# Fitting a minibinder to a helical surface of a Kurthia LprI family protein

The site on this target, a lysozyme inhibitor LprI family protein from Kurthia, mixes two kinds of chemistry. Its helices display leucines and aromatic rings, which favor burial, next to glutamates and arginines, which need water or a polar partner. A binder has to cover the first group without stranding the second.

Target sequence: MNKATLIGQNFDEAAYAIDGERQDSFDPMLKAFDTSYKQWDALLNEIYGTLKSCLSSSEFTVLHDIQRNWIKERDYNAGSASAYSEYAPEIAYTESLAASTRERCYALLEQYRETLR

Starting minibinder, 64 residues: MSLFDQFSDEEIDKVVDFIEELRKQGYSDKEAFEELAERLMKGGSEYEAFLLVFAAFKVYAKQQ

The two are predicted to dock like this:
């Protein structure tokens, strides 16, 4: 069973769907990684959308396929990090998401730079 | 609404002006991108640096 999927689902629901009250039980380290992940994910989507307008149709098809596979790898790696964490699986999961997404932003920004003259 | 709303138009325009100055000095667009990213990352937040360089180049590219 992939622990990452279960932990990821529970974590997201816990972060935003606490019984009419949003607060206080949020671990500061977990919040920092969650914030980092959300920031990098938003930037990633923006770069990806810009590349769609910059790349040829055939180049974008390659990027799209890579991106779909990368999402699967990201989620698998986060699950692996969670599964091997004895004490902090939720933190390990979210840290992995943030780190993977940051690295992918670097790769896509480099691809964008290569479209420049 | 936009991811870039954390930066004012004035902040983005200053960075675009810097890109144009690098171009006048002979930098290609790629070289200007790299120089700008390198300088902004020294200023603190890596995320904000990447976001700003990307926002500025999107505006700059539209003007070309």
């Amino acid at each position: 069973m992939n622990k990452a999927t279960l932990i990821g689902q529970n974590f997201d629901e816990a972060a935003y769907a606490i019984d009419g009250e949003r607060q206080d039980s949020f671990d500061p380290m977990l919040k920092a990684f969650d914030t980092s992940y959300k920031q990098w994910d938003a930037l990633l989507n923006e770069i990806y959308g810009t590349l769609k307008s910059c790349l040829s149709s055939s180049e974008f098809t390659v990027l799209h396929d890579i991106q779909r596979n990368w999402i699967k790898e990201r989620d698998y790696n986060a699950g692996s990090a969670s599964a091997y964490s004895e004490y902090a699986p939720e933190i390990a999961y979210t840290e992995s998401l943030a780190a993977s997404t940051r690295e992918r932003c670097y790769a896509l920004l480099e691809q964008y730079r290569e479209t420049l003259r | 609404m936009s991811l870039f709303d954390q930066f004012s138009d004035e902040e983005i325009d200053k960075v675009v002006d810097f890109i144009e100055e690098l171009r006048k000095q002979g930098y290609s667009d790629k070289e200007a991108f790299e120089e700008l990213a390198e300088r902004l990352m020294k200023g603190g937040s890596e995320y904000e640096a990447f976001l700003l360089v990307f926002a500025a180049f999107k505006v700059y590219a539209k003007q070309q």

Every structure and effect on binding described here is a computed, presumably reasonable estimate, and none has been measured.

In the starting model, the binder's third helix lays Tyr47, Phe50, Phe54 and Phe57 across the site, with salt bridges from Glu46 and Lys58 on either side. The second helix and the N-terminal loop add further contacts. Both chains have a Glu46, so watch which one is meant.

## 1. Asp29→Ile

Note on Asp29→Ile: predicted binding drops sharply. Asp29, in the binder's second helix, rests against target Arg117, and their backbones share a hydrogen bond. The candidate has no reliable docked position. Isoleucine has the same backbone groups, so that bond alone does not explain the loss in this design.

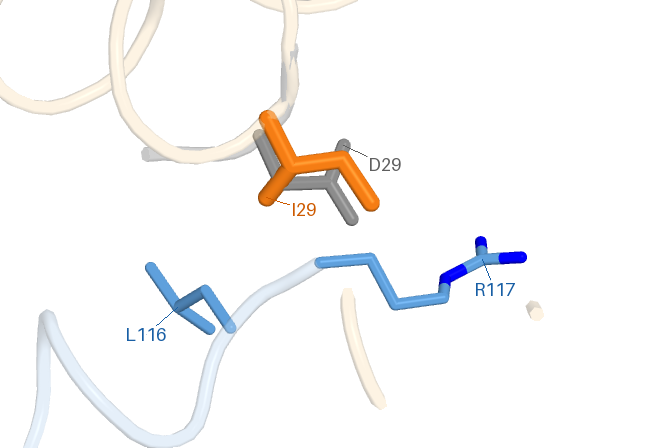
Asp29→Ile overlaid on the earlier pose near target Leu116 and Arg117, with the old side chain gray, the new one orange and target residues blue. Each close-up shows one of several predicted models, with close polar atoms joined by dashes; the text follows the consensus of the predictions, so the two can differ.

## 2. Tyr47→Phe/Phe57→Asn

The computed verdict on Tyr47→Phe/Phe57→Asn is strongly detrimental. Binder Tyr47 lies against target Gln39, Trp40 and Leu43 and hydrogen-bonds to the Gln39 backbone, while Phe57 covers target Tyr112 and Leu116. The candidate gives up a hydroxyl at one position and a ring at the other, and cannot be placed with confidence. Either loss could be responsible.

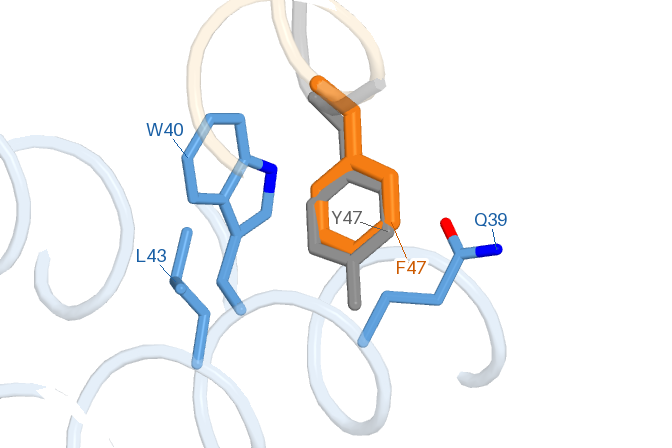
Tyr47→Phe overlaid on the earlier pose beside target Gln39, Trp40 and Leu43.

## 3. Ser28→Glu/Glu46→Val

For Ser28→Glu/Glu46→Val, the interface is predicted to bind far worse. Ser28, in a binder loop, only grazes target Arg117. Binder Glu46 does more: it pairs with target Arg102, hydrogen-bonds to Tyr106 and leans on Trp40. Valine can make neither polar interaction, a plausible reason why no convincing complex forms, although the two substitutions are not tested separately.

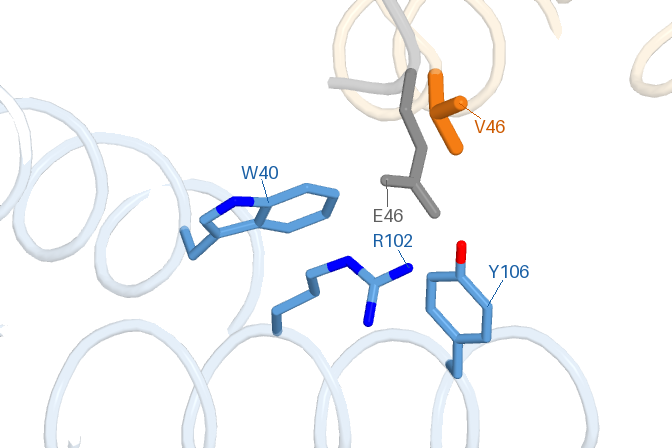
Glu46→Val overlaid on the earlier pose among target Trp40, Arg102 and Tyr106.

## 4. Glu34→Tyr

With Glu34→Tyr in place, the binder is expected to fall far short of the running best. Glu34, in its second helix, has no persistent contact with the target, yet exchanging its charge for a large ring leaves the docking uncertain. The contacts do not explain this result.

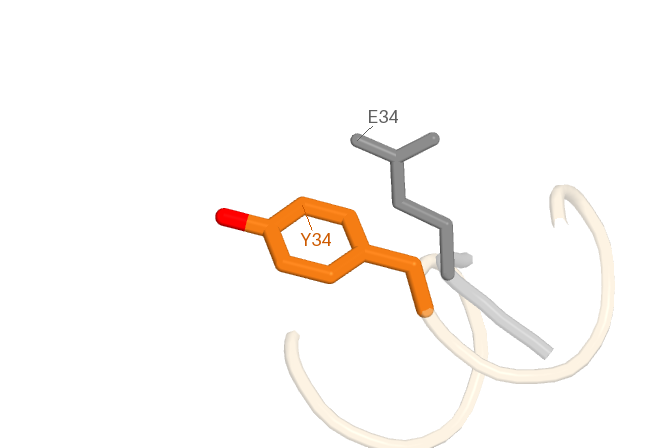
Glu34→Tyr overlaid on the earlier pose, with no target residue near enough to draw.

## 5. Phe54→Val

Note on Phe54→Val: modelled binding falls steeply. From the binder's third helix, Phe54 reaches target Glu46, Ile47, Thr50, Leu109 and Tyr112. The candidate finds no dependable placement. Valine is probably too short to span this largely nonpolar pocket, and its branching close to the backbone is also less favorable in a helix.

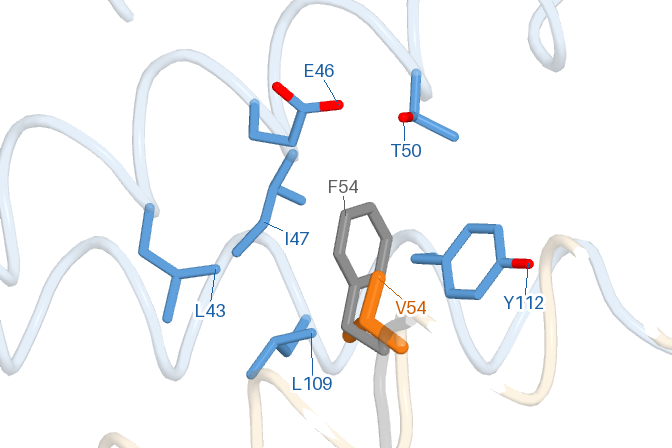
Phe54→Val overlaid on the earlier pose, facing target residues including Ile47, Leu109 and Tyr112.

## 6. Leu51→Asp

Leu51→Asp is predicted to be highly detrimental. Binder Leu51, also in the third helix, merely brushes target Leu43, but with aspartate the complex is no longer well defined. A charge in nonpolar surroundings may disturb either the interface or the binder's own packing. A light contact does not make a position free to change.

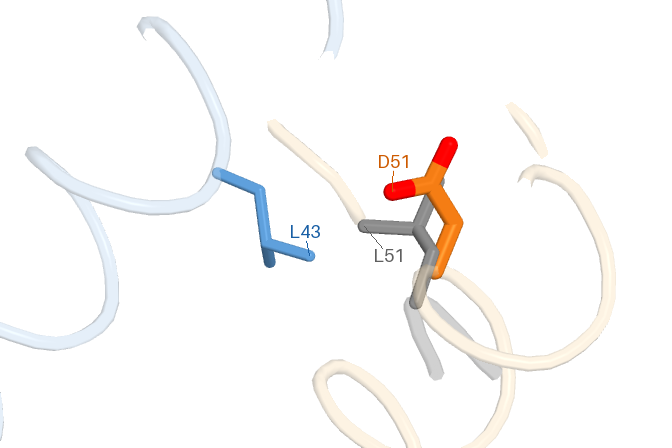
Leu51→Asp overlaid on the earlier pose next to target Leu43.

## 7. Asp29→Asn/Tyr47→Phe

For Asp29→Asn/Tyr47→Phe, the modelled interface binds worse. Both substitutions roughly preserve shape: asparagine removes the charge beside target Arg117, and phenylalanine removes the hydroxyl that can bond to the backbone of target Gln39. Even so, the binder's position becomes uncertain, and the cost cannot be assigned to either one. The starting design remains the running best.

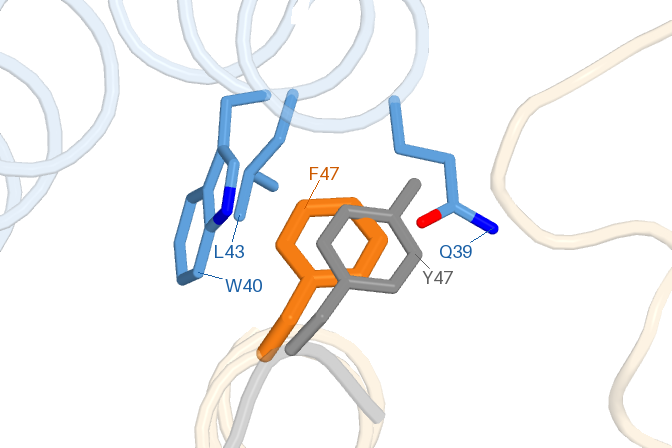
Tyr47→Phe from this candidate, superimposed on the earlier pose by target Gln39, Trp40 and Leu43.

## 8. Gly44→Tyr

With Gly44→Tyr in place, the binder is predicted to outbind the running best by a wide margin. Neither residue at this loop position contacts the target steadily. Elsewhere, binder Leu3 leaves target Leu43, and Lys30 stops packing against target Glu114 and Leu116, so contacts do not account for the gain. Replacing a flexible glycine may steady the loop before the third helix. Tyr44 is carried forward.

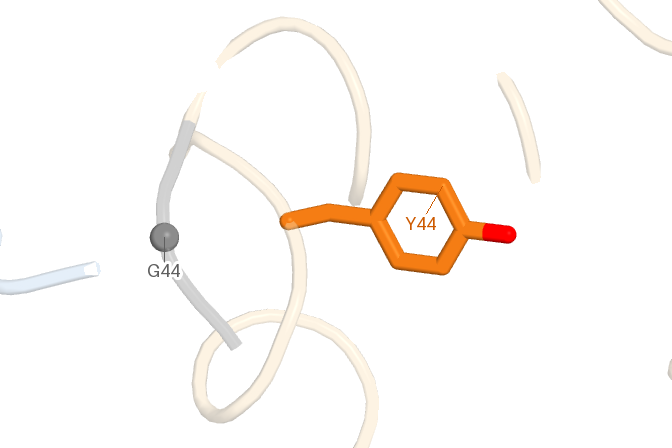
Gly44→Tyr, with the old binder overlaid on the new pose and no target residue close enough to show.

## 9. Phe54→Tyr

Note on Phe54→Tyr: computed binding goes down a long way. In the running best, Phe54 nestles against target Glu46, Ile47, Thr50 and Tyr112. Tyrosine adds only a hydroxyl, yet no trustworthy arrangement emerges. The pocket may lack room for that group, or a partner to replace the water it must shed.

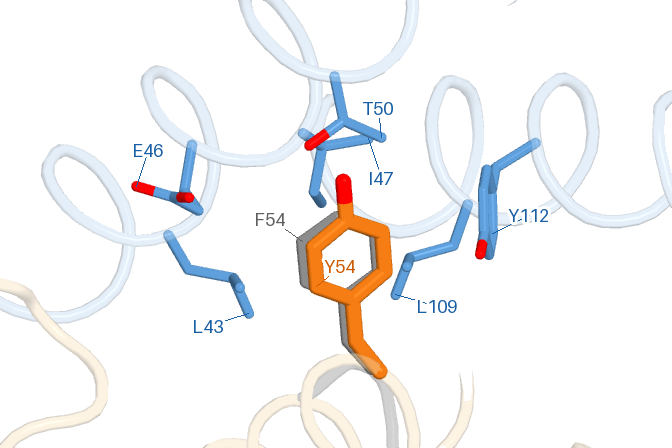
Phe54→Tyr overlaid on the earlier pose, with target neighbors including Glu46, Ile47, Thr50 and Tyr112.

## 10. Asp29→Ile

On the design carrying Tyr44, the predicted verdict on Asp29→Ile is beneficial. Aspartate touches target Leu116 and Arg117, with a backbone hydrogen bond to the latter, whereas isoleucine lies against Arg113 and Leu116. Binder Phe33 and Phe54 gain contact with target Leu109, and Phe50 with target Trp40. Meanwhile, Lys30 loses target Arg113 and its salt bridge to Glu114, and Phe33 leaves target Tyr112.

Better nonpolar packing plausibly outweighs these losses, and Ile29 is kept. The same substitution fares badly in candidate 1, so its effect depends on position 44, the only other difference.

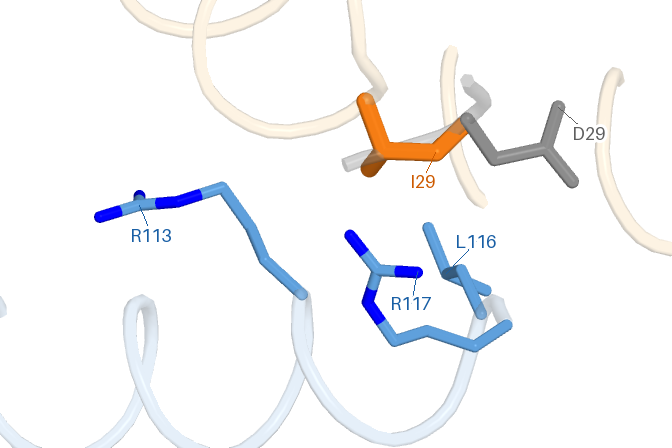
Asp29→Ile beside target Arg113, Leu116 and Arg117.

## 11. Leu3→Phe/Ile29→Phe

For Leu3→Phe/Ile29→Phe, the interface is expected to bind much worse. Leu3, in the binder's N-terminal loop, touches target Ala42, while Ile29 meets target Arg113 and Leu116. With rings at both positions, the candidate has no clear binding mode. One or both may be too bulky for the available space.

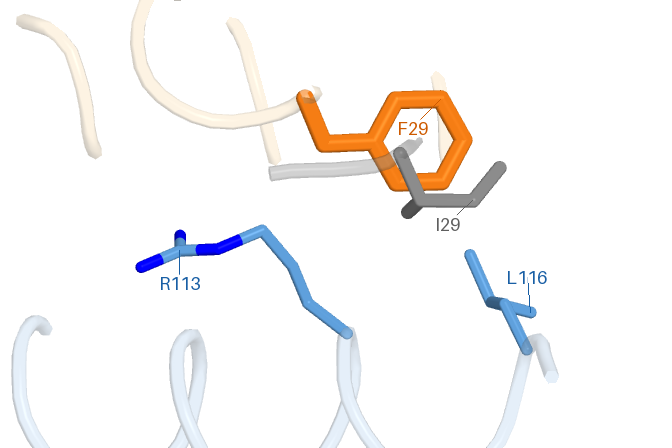
Ile29→Phe overlaid on the earlier pose against target Arg113 and Leu116.

## 12. Phe33→Leu

With Phe33→Leu in place, the modelled binder greatly underperforms the running best. Phe33 extends from the second helix to target Leu109 and Arg113, and the leucine version cannot be docked reliably. Being nonpolar is apparently not enough here, and the reach and flat face of the ring probably matter too.

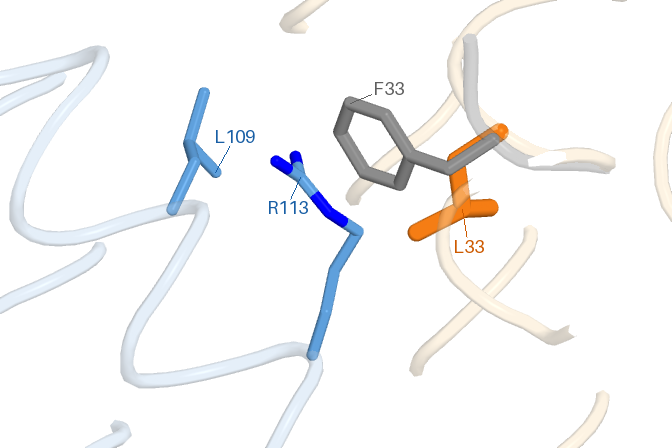
Phe33→Leu overlaid on the earlier pose near target Leu109 and Arg113.

## 13. Lys30→Arg/Tyr47→Lys

Note on Lys30→Arg/Tyr47→Lys: predicted binding declines severely. Binder Lys30 now forms a salt bridge with target Glu110, which arginine could in principle preserve. Lysine at 47 puts a flexible, charged chain where a ring covers target Gln39, Trp40 and Leu43. That seems the likelier cause of the unresolved docking, though neither substitution is isolated.

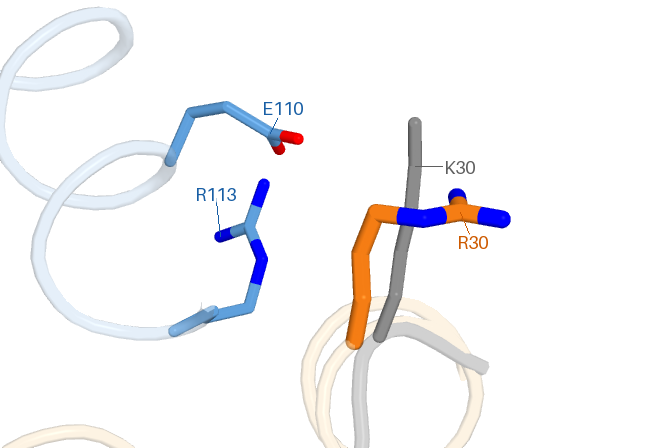
Lys30→Arg overlaid on the earlier pose near target Glu110 and Arg113.

## 14. Phe18→Asp/Glu34→Tyr

The computed verdict on Phe18→Asp/Glu34→Tyr is beneficial. Where binder Glu34 scarcely reaches target Arg113, Tyr34 packs against it and forms a hydrogen bond, a pairing that suits a ring with a polar tip. Lys30 also gains packing against target Glu110. Position 18, in the binder's first helix, has no steady target contact before or after.

Tyr34 is the visible change at the interface, but it fares badly in candidate 4, so Asp18 or the substitutions kept since then may be needed. Both Asp18 and Tyr34 join the running best.

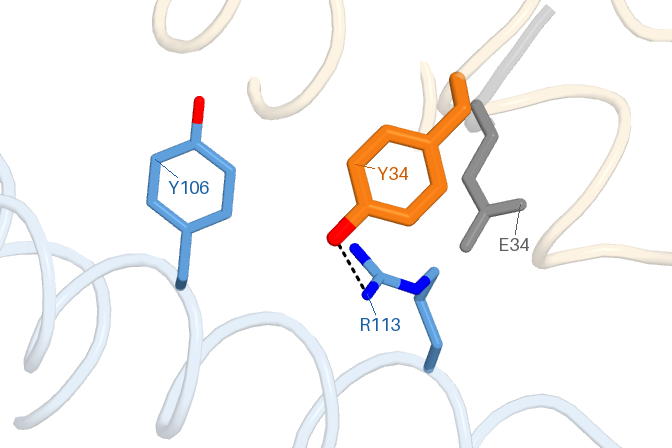
Glu34→Tyr with target Tyr106 and Arg113.

## 15. Phe54→Tyr

For Phe54→Tyr on this updated design, the interface is again predicted to bind far worse. Binder Phe54 sits among target Glu46, Ile47, Thr50, Leu109 and Tyr112, and adding the hydroxyl once more leaves no credible complex. Seeing this in two backgrounds strengthens the inference that the pocket prefers a plain ring.

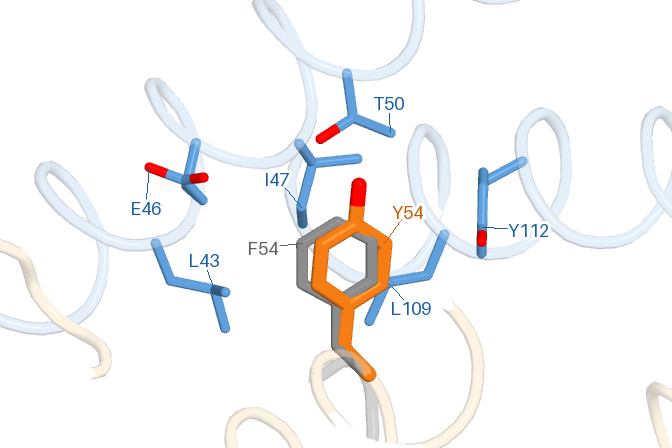
Phe54→Tyr superimposed on the earlier pose amid target residues including Ile47, Thr50, Leu109 and Tyr112.

## 16. Phe4→Ser

With Phe4→Ser in place, the binder is predicted to lag far behind the running best. Phe4, in the N-terminal loop, rests on target Glu46, which also pairs with binder Lys58. With serine, the placement becomes doubtful. The ring may shelter that salt bridge or hold the loop in position, jobs that a small polar side chain would do poorly.

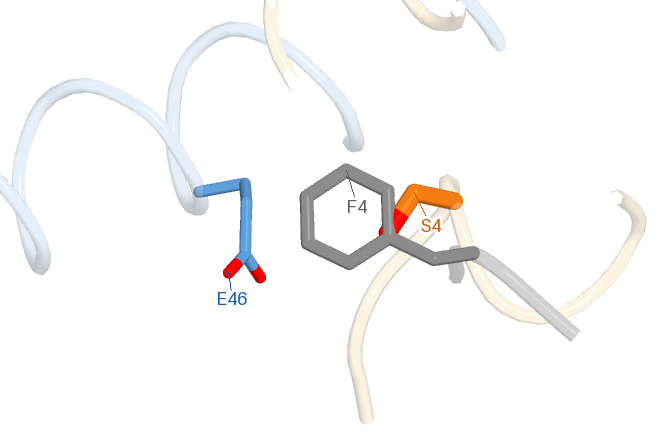
Phe4→Ser overlaid on the earlier pose beside target Glu46.

## 17. Phe33→Tyr

Note on Phe33→Tyr: expected binding goes down substantially. The new ring keeps contact with target Arg113 but loses Leu109, and the binder shifts. Its Lys30 no longer packs against target Glu110, nor its Phe50 against target Trp40. The hydroxyl may be hard to accommodate here, with the disturbance spreading to the third helix.

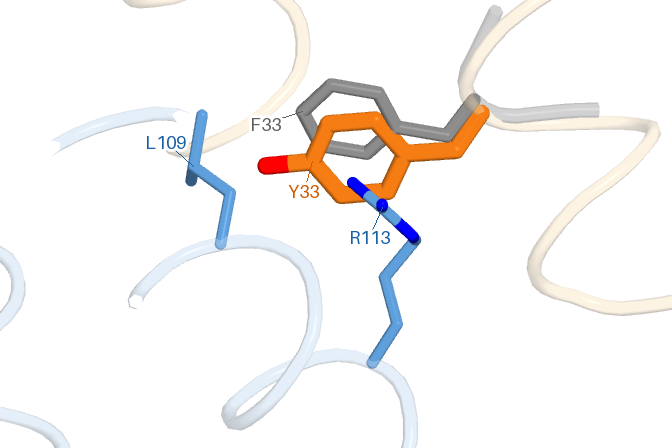
Phe33→Tyr next to target Leu109 and Arg113.

## What this target wants from a binder

The best design overall is candidate 14, which carries Phe18→Asp/Asp29→Ile/Glu34→Tyr/Gly44→Tyr. Its interface is modelled with confidence, and it is predicted to bind far better than the start.

Final sequence: MSLFDQFSDEEIDKVVDDIEELRKQGYSIKEAFYELAERLMKGYSEYEAFLLVFAAFKVYAKQQ

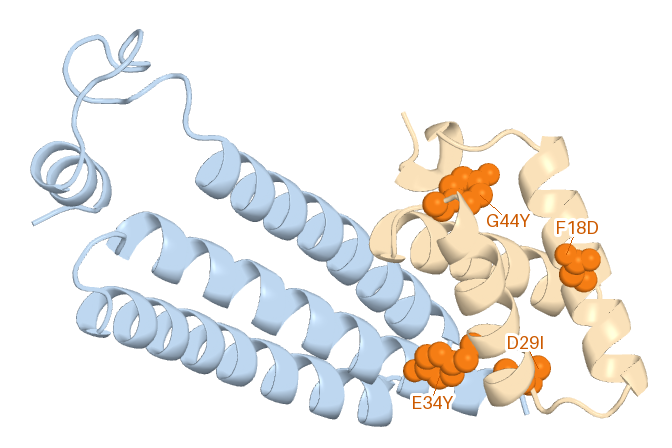
The whole final complex, with the target pale blue, the binder pale orange and side chains that differ from the start as orange spheres.

The predictions favor an aromatic face on the binder's third helix. Tyr47 covers target Gln39, Trp40 and Leu43, Phe50 meets target Trp40, Tyr106 and Leu109, Phe54 fills the pocket around target Ile47 and Tyr112, and Phe57 touches target Leu116. Complementary charges border this face, with binder Glu46, Lys58 and Lys30 pairing with target Arg102, Glu46 and Glu110, respectively. Among these positions, only 54 is varied alone.

On the second helix, the predictions favor phenylalanine at 33 and, in the right background, isoleucine at 29 and tyrosine at 34 (accompanied by Asp18), all gathered around target Arg113. In the binder's loops they favor Phe4 and Tyr44, although the latter has no steady target contact.

They argue against shrinking Phe33 or Phe54, adding a hydroxyl to either ring, putting aspartate in place of Leu51, or trading Phe4 for a small polar residue.